A nanobody against a DUF3024 domain-containing protein from Xanthomonadaceae

A tryptophan lies on one of the strands of this site, offering a binder the broad face of its indole ring. Around it in the target, a DUF3024 domain-containing protein from Xanthomonadaceae, are hydrophobic side chains, polar amides and several acidic residues. All structures and effects described here are computational predictions of the interface, not measurements.

Target sequence: MTNFMRNLIHRFRNVVRPRFRIIEVEDDFPEMMESRALYVLSEDGDTWAAAMVCPCGCRTVLHLNLIADQRPCWYLNRQGGGSLTPSVWRRDNCGAHFWFRGGRVYWTPDQPHTLMRDLRLWRG

Starting nanobody: EVQLQESGGGLVQAGGSLRLSCAASGRTGSIYAVGWFRQAPGKEREFVAEIYWYTGNTYYADSVKGRFTISRDNAKNTVYLQMNSLKPEDTAVYYCAAKRFRSGRYNYWGQGTQVTVSS

Predicted structure:
């Protein structure tokens, strides 16, 4: 595998399954959110919520509770580019169902999902 | 800073309905919960209902369960209190309030809206 071919494979992978950044915020989420970012909200060092533009292309923002006292609740692991457990399932909205792992979105087998959807997310 | 503005109060006959609105502005991502409280003349302010901002979980005082419904419009930083089967005892100034995660108490308050239920 040449370096040229390896770089092409990496560029294609990033187009098909773009990497999200973890952006730490205090006290509030920004009004305008980047389409490839997971915003993590803390107050006095205590992380309690996260938000992201939905990766399905519906253009809505999804919010995630990180406090175990309430349901539903997600666990955020910041290592390795970031992960959320369990999966995200927006049953009452656009129906998106995915895992967030290594800073990337992995659609579940039950999610209708095509290369064209992933390419649309890349274009923003 | 979170600012809250109530609306929807008024005069209604017993058995009637009203819907109160609470519009939140400013740093609304910092809101952990929004609640409704009420204060009748000569009485202490009492809890009515609350909704947690991101989970949507709701809680009610026993005196209003089954009659009042709190909800949030996800698209408009607005919380509603639907009040059905109103009684003269529900007459009060109704306040919208918000709390942040760490404080654990309601620190931001609206100016209040009068609800009067005639018999």
């Amino acid at each position: 595998m040449t370096n040229f071919m390896r770089n092409l494979i990496h560029r294609f992978r990033n187009v098909v399954r773009p990497r999200f950044r973890i952006i730490e915020v205090e006290d509030d989420f920004p009004e305008m959110m980047e389409s490839r970012a997971l915003y993590v909200l803390s107050e006095d060092g205590d992380t309690w919520a996260a938000a992201m533009v939905c990766p399905c292309g519906c253009r809505t923002v999804l919010h995630l509770n990180l406090i175990a006292d309430q349901r539903p609740c997600w666990y955020l692991n910041r290592q390795g580019g970031g992960s959320l457990t369990p999966s995200v399932w927006r049953r009452d909205n656009c129906g998106a169902h995915f895992w967030f792992r290594g800073g990337r979105v992995y659609w579940t087998p039950d999610q209708p999902h095509t290369l064209m959807r992933d390419l649309r997310l890349w274009r923003g | 800073e979170v600012q809250l503005q109530e609306s929807g109060g008024g005069l209604v006959q017993a058995g009637g309905s009203l819907r109160l609105s609470c519009a939140a502005s400013g740093r609304t991502g910092s809101i952990y919960a929004v609640g409704w409280f009420r204060q009748a003349p000569g009485k202490e302010r009492e809890f009515v209902a609350e909704i947690y901002w991101y989970t949507g979980n709701t809680y009610y005082a026993d005196s209003v369960k089954g009659r009042f419904t709190i909800s949030r419009d996800n698209a408009k930083n607005t919380v509603y209190l639907q009040m059905n089967s109103l009684k003269p005892e529900d007459t009060a100034v109704y306040y919208c309030a918000a709390k942040r995660f760490r404080s654990g108490r309601y620190n931001y308050w609206g100016q209040g809206t009068q609800v009067t239920v005639s018999s």

Both chains are numbered sequentially, without an antibody numbering scheme. Every mutation is in the nanobody and is made on the best design so far.

1. The candidate combines Y32N in CDR1 with R102S and G104P in CDR3. Y32 rests against target W48, R102 touches target E43 and D44 and forms a salt bridge with D46, and G104 has no stable contact. The combination is computed to be favorable and is carried forward. N32 hydrogen-bonds to target D69, while S102 and P104 make no lasting contact. The binder's G29 backbone trades a bond to target D28 for one to W48, and binder R100 loses its salt bridge to target D27. CDR1 may be better seated, but no single mutation can be credited.

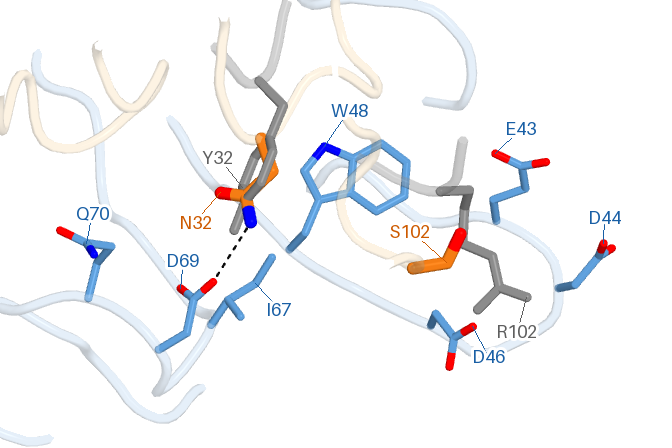
R102S and Y32N with target E43, D46, W48 and D69, showing old side chains in gray, new ones in orange and target residues in blue. In every panel, a dashed line is a polar contact in that particular model; only those that persist from model to model count as bonds in the text.

2. S30T adds a methyl group to a CDR1 serine that only grazes target D27 and W48. The effect is computed to be strongly unfavorable, and the complex can no longer be modelled reliably. Such faint contacts explain little, although a branched side chain might disturb the loop.

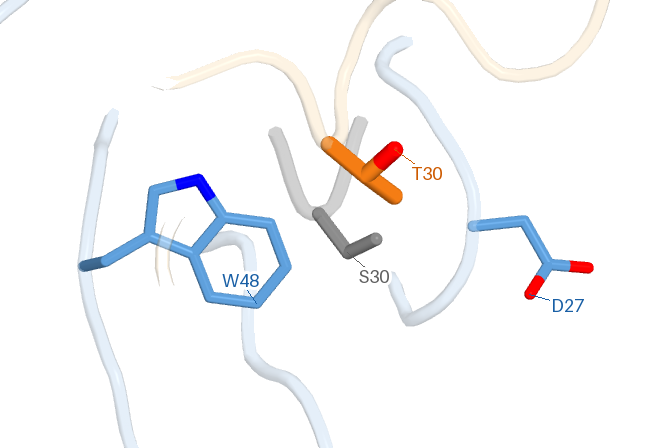
S30T beside target D27 and W48.

3. N32D replaces the amide that hydrogen-bonds to target D69 with a carboxylate. This is computed to be highly unfavorable, leaving the nanobody's position uncertain. Aspartate probably fails because it cannot donate the bond and repels D69.

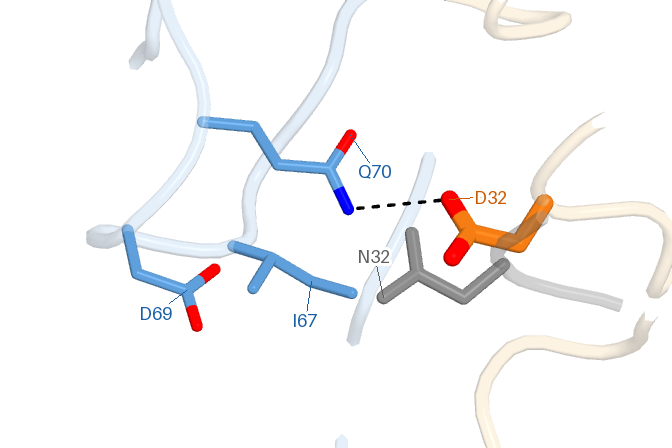
N32D near target I67, D69 and Q70.

4. T28G, N32K and Y52F are made together. T28 and N32 hydrogen-bond to target D28 and D69 respectively, and Y52 in CDR2 lies against target Q70. Jointly they are computed to be very unfavorable. K32 forms a salt bridge with D69 and F52 still meets Q70, but G28 only brushes the target and binder Y59 loses its hold on Q70. A new ion pair need not offset losses elsewhere, though the responsible mutation is unknown.

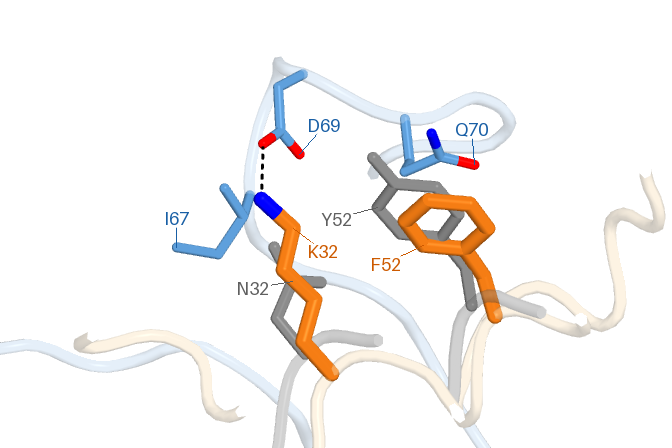
Y52F and N32K with target I67, D69 and Q70.

5. R105S shortens a CDR3 arginine that has no consistent contact with the target. The change is computed to be favorable and is kept. S105 also makes none, while binder Y54 now reaches target L41. Any benefit is presumably indirect, perhaps through the shape of the loop.

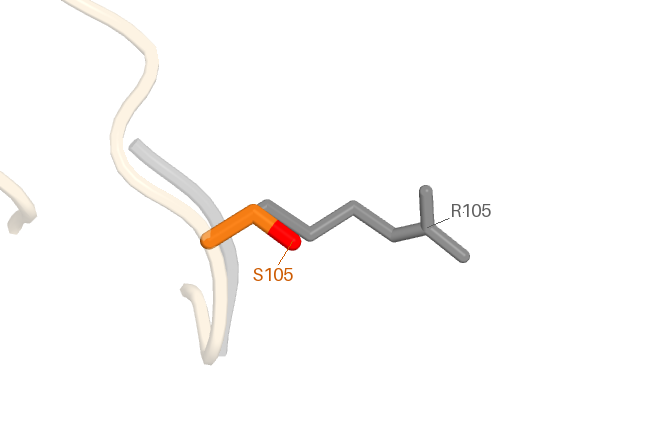
R105S, with no target residue close enough to be drawn.

6. K99E reverses the charge of a CDR3 lysine with no regular partner on the target. It is computed to be sharply unfavorable, and no dependable binding arrangement emerges. The contacts do not explain this; an added carboxylate may suit the acidic site poorly, or the lysine may support its own loop.

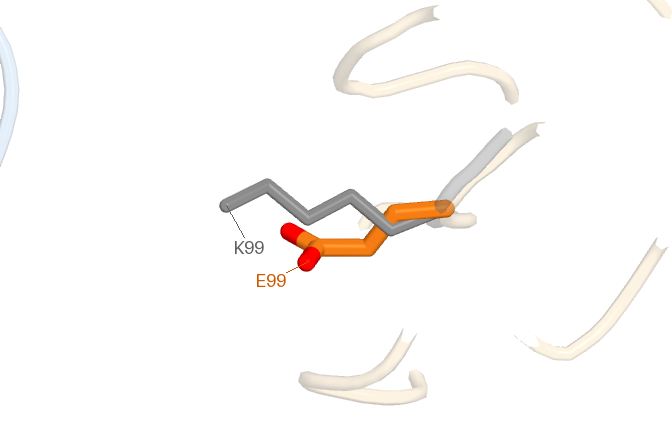
K99E, with no target residue within drawing range.

7. N57D alters a CDR2 asparagine that hydrogen-bonds to target Q70 and to the backbone of target R71. Computed to be strongly unfavorable, the candidate has no well-defined placement. Aspartate is almost the same size but lacks the amide's donor group, which these bonds may require.

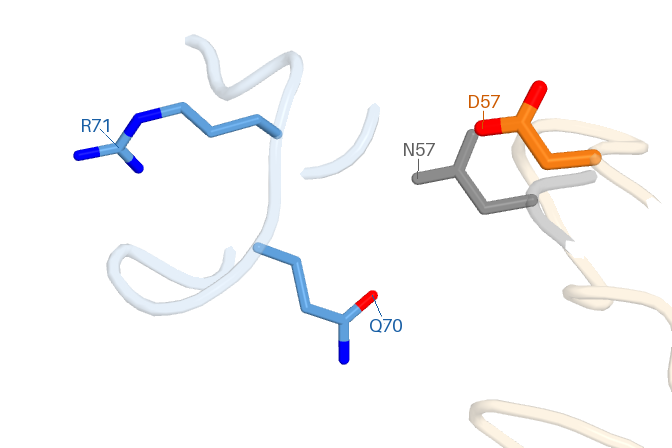
N57D next to target Q70 and R71.

8. N32H puts an imidazole in place of the amide bonded to target D69. This mutation is computed to be favorable and joins the best design so far. H32 keeps the hydrogen bond and also presses against target I67 and D69, although binder T28 loses its bond to target D28. The likely advantage is that one side chain supplies both a donor and a flat packing surface.

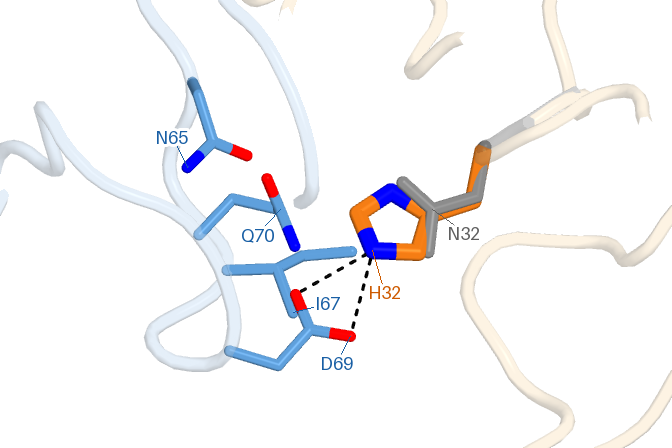
N32H among target N65, I67, D69 and Q70.

9. Y54N removes a CDR2 ring that nestles among target F29, L41, W48, A49 and H63. The result is computed to be markedly unfavorable. N54 touches target N65 and hydrogen-bonds to it and to the W48 backbone, but the ring's packing is gone. Polar bonds seem a poor substitute for covering this largely hydrophobic patch.

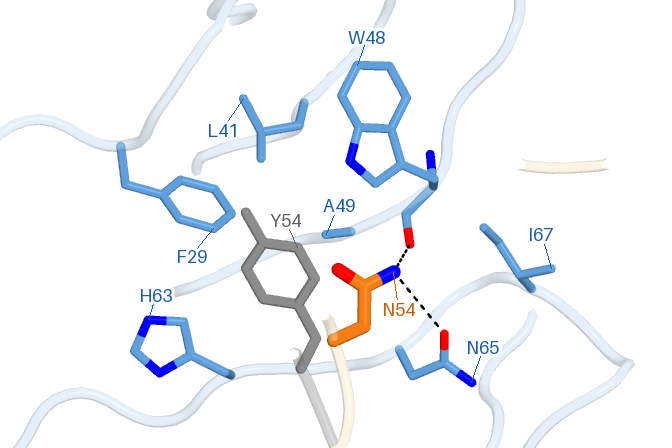
Y54N with target F29, L41, W48, A49, H63 and N65.

10. S30A, Y52G and Y59S shrink three side chains. S30 skims target D27 and W48, while both tyrosines lie against target Q70, with Y59 also hydrogen-bonding to it. The set is computed to be very unfavorable, and the predicted docking becomes unreliable. Stripping two rings from around Q70 is a plausible cause, but S30A may contribute.

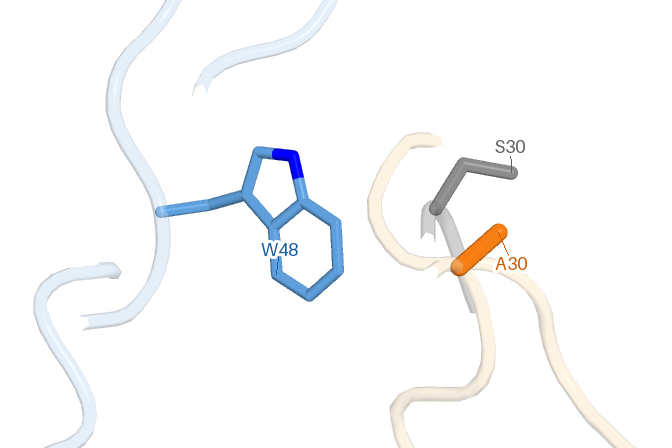
S30A beside target W48.

11. This candidate carries N57R, K99E and S105N. Of the original residues, only N57 engages the target steadily, at Q70 and the R71 backbone. The outcome is computed to be strongly unfavorable, with no credible model of the complex. Since K99E is already damaging alone, little can be inferred about the other two.

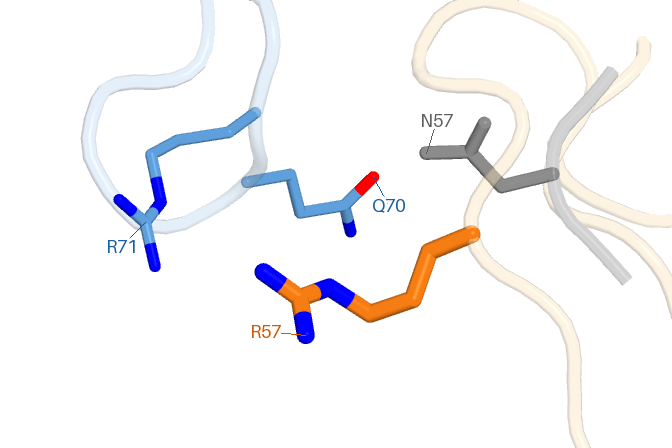
N57R near target Q70 and R71.

12. Y52T exchanges the ring lying against target Q70 for a short, branched side chain. On its own it is computed to be highly unfavorable, and the nanobody finds no clear position. Threonine retains a hydroxyl but probably lacks the reach and surface of tyrosine.

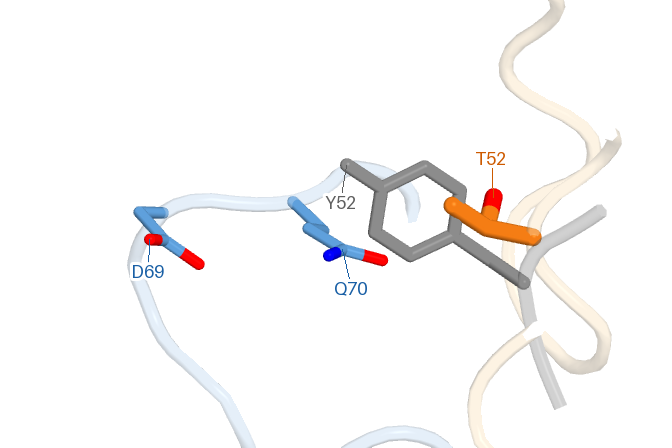
Y52T with target D69 and Q70.

13. T28S, S30D and Y59W are introduced together. T28 lightly touches target D28, S30 is at the edge of target D27 and W48, and Y59 both contacts and hydrogen-bonds to target Q70. The trio is computed to be severely unfavorable, leaving the interface unresolved. D30 may repel the acidic loop, and tryptophan lacks the hydroxyl of Y59, but these effects cannot be separated.

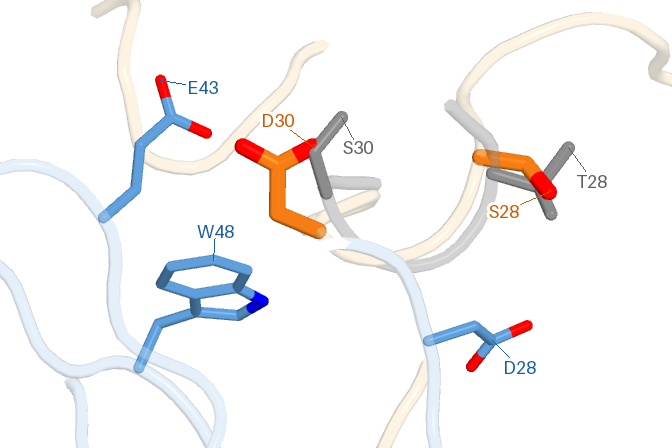
S30D and T28S, laid onto the earlier design's pose, with target D28, E43 and W48.

14. Y52L, T55Q and F101Y span CDR2 and CDR3. Y52 contacts target Q70, T55 sits against target N65, and F101 covers target E43, D46 and W48. Together they are computed to be very unfavorable, and no trustworthy complex results. Losing the ring at 52 would fit the Y52T result, though either enlarged side chain could also crowd the interface.

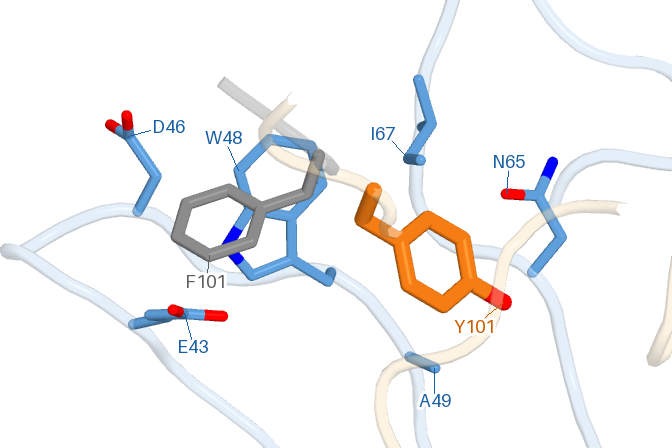
F101Y among target E43, D46, W48 and I67.

15. Y52N, T55Y and Y59S all fall in CDR2, where the two tyrosines meet target Q70 and T55 meets target N65. This combination is computed to be strongly unfavorable, with the binding geometry left in doubt. The rings at Q70 are again removed, and added bulk at 55 may compound the loss.

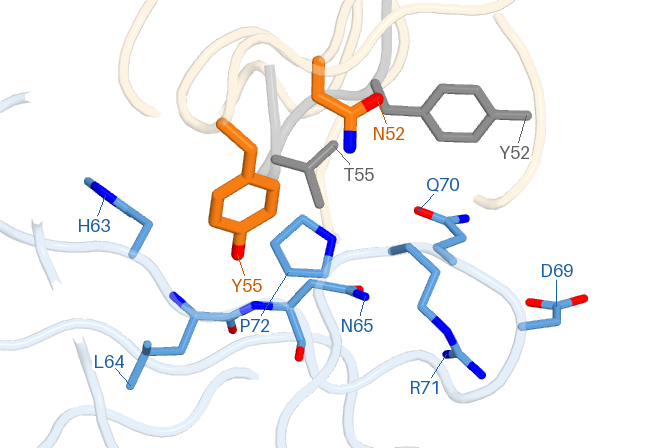
T55Y and Y52N with target H63, N65, D69 and Q70.

16. Y54L substitutes an aliphatic side chain for the ring touching target F29, L41, W48, A49 and H63. The substitution is computed to be highly unfavorable. L54 contacts A49, H63 and N65 but misses F29, L41 and W48, and binder G29 loses its backbone bonds to target D27 and W48. Taken with Y54N, this suggests that the patch needs a large aromatic ring and that hydrophobicity alone is insufficient.

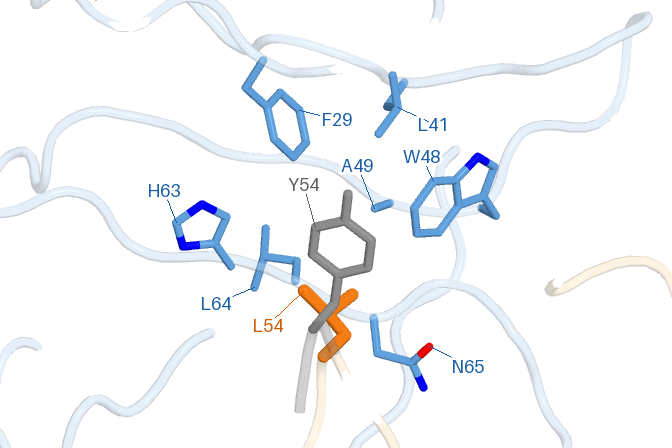
Y54L with target F29, L41, W48, A49, H63 and N65.

The best design overall is candidate 8, which differs from the start by Y32H, R102S, G104P and R105S. Together these are computed to be strongly favorable, and the interface is predicted with confidence.

Final nanobody: EVQLQESGGGLVQAGGSLRLSCAASGRTGSIHAVGWFRQAPGKEREFVAEIYWYTGNTYYADSVKGRFTISRDNAKNTVYLQMNSLKPEDTAVYYCAAKRFSSPSYNYWGQGTQVTVSS

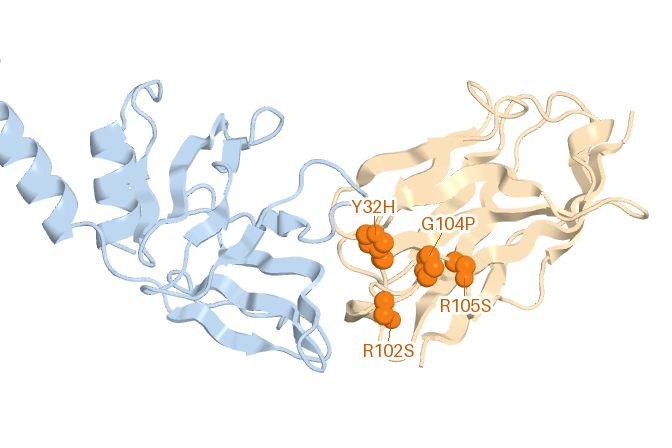
The final complex, with the target in pale blue, the binder in pale orange and side chains that differ from the start as orange spheres.

The predictions favor a binder with tyrosine at 54, filling the target patch of F29, L41, W48, A49 and H63, and a histidine at 32 that bonds to target D69 while covering I67. They favor surrounding target Q70 with binder Y52, Y59 and the neutral amide of N57. In the final model, binder F101 also lies on target W48, T55 meets target N65, and the G29 backbone bonds to target D27 and W48. Binder R27 pairs with target D27 and E43, and R100 with E43, although these arginines are never varied and those at 102 and 105 appear dispensable. The predictions argue against acidic residues at binder positions 32, 57 and 99, threonine at 30, and smaller, nonaromatic replacements for the tyrosines at 52 and 54.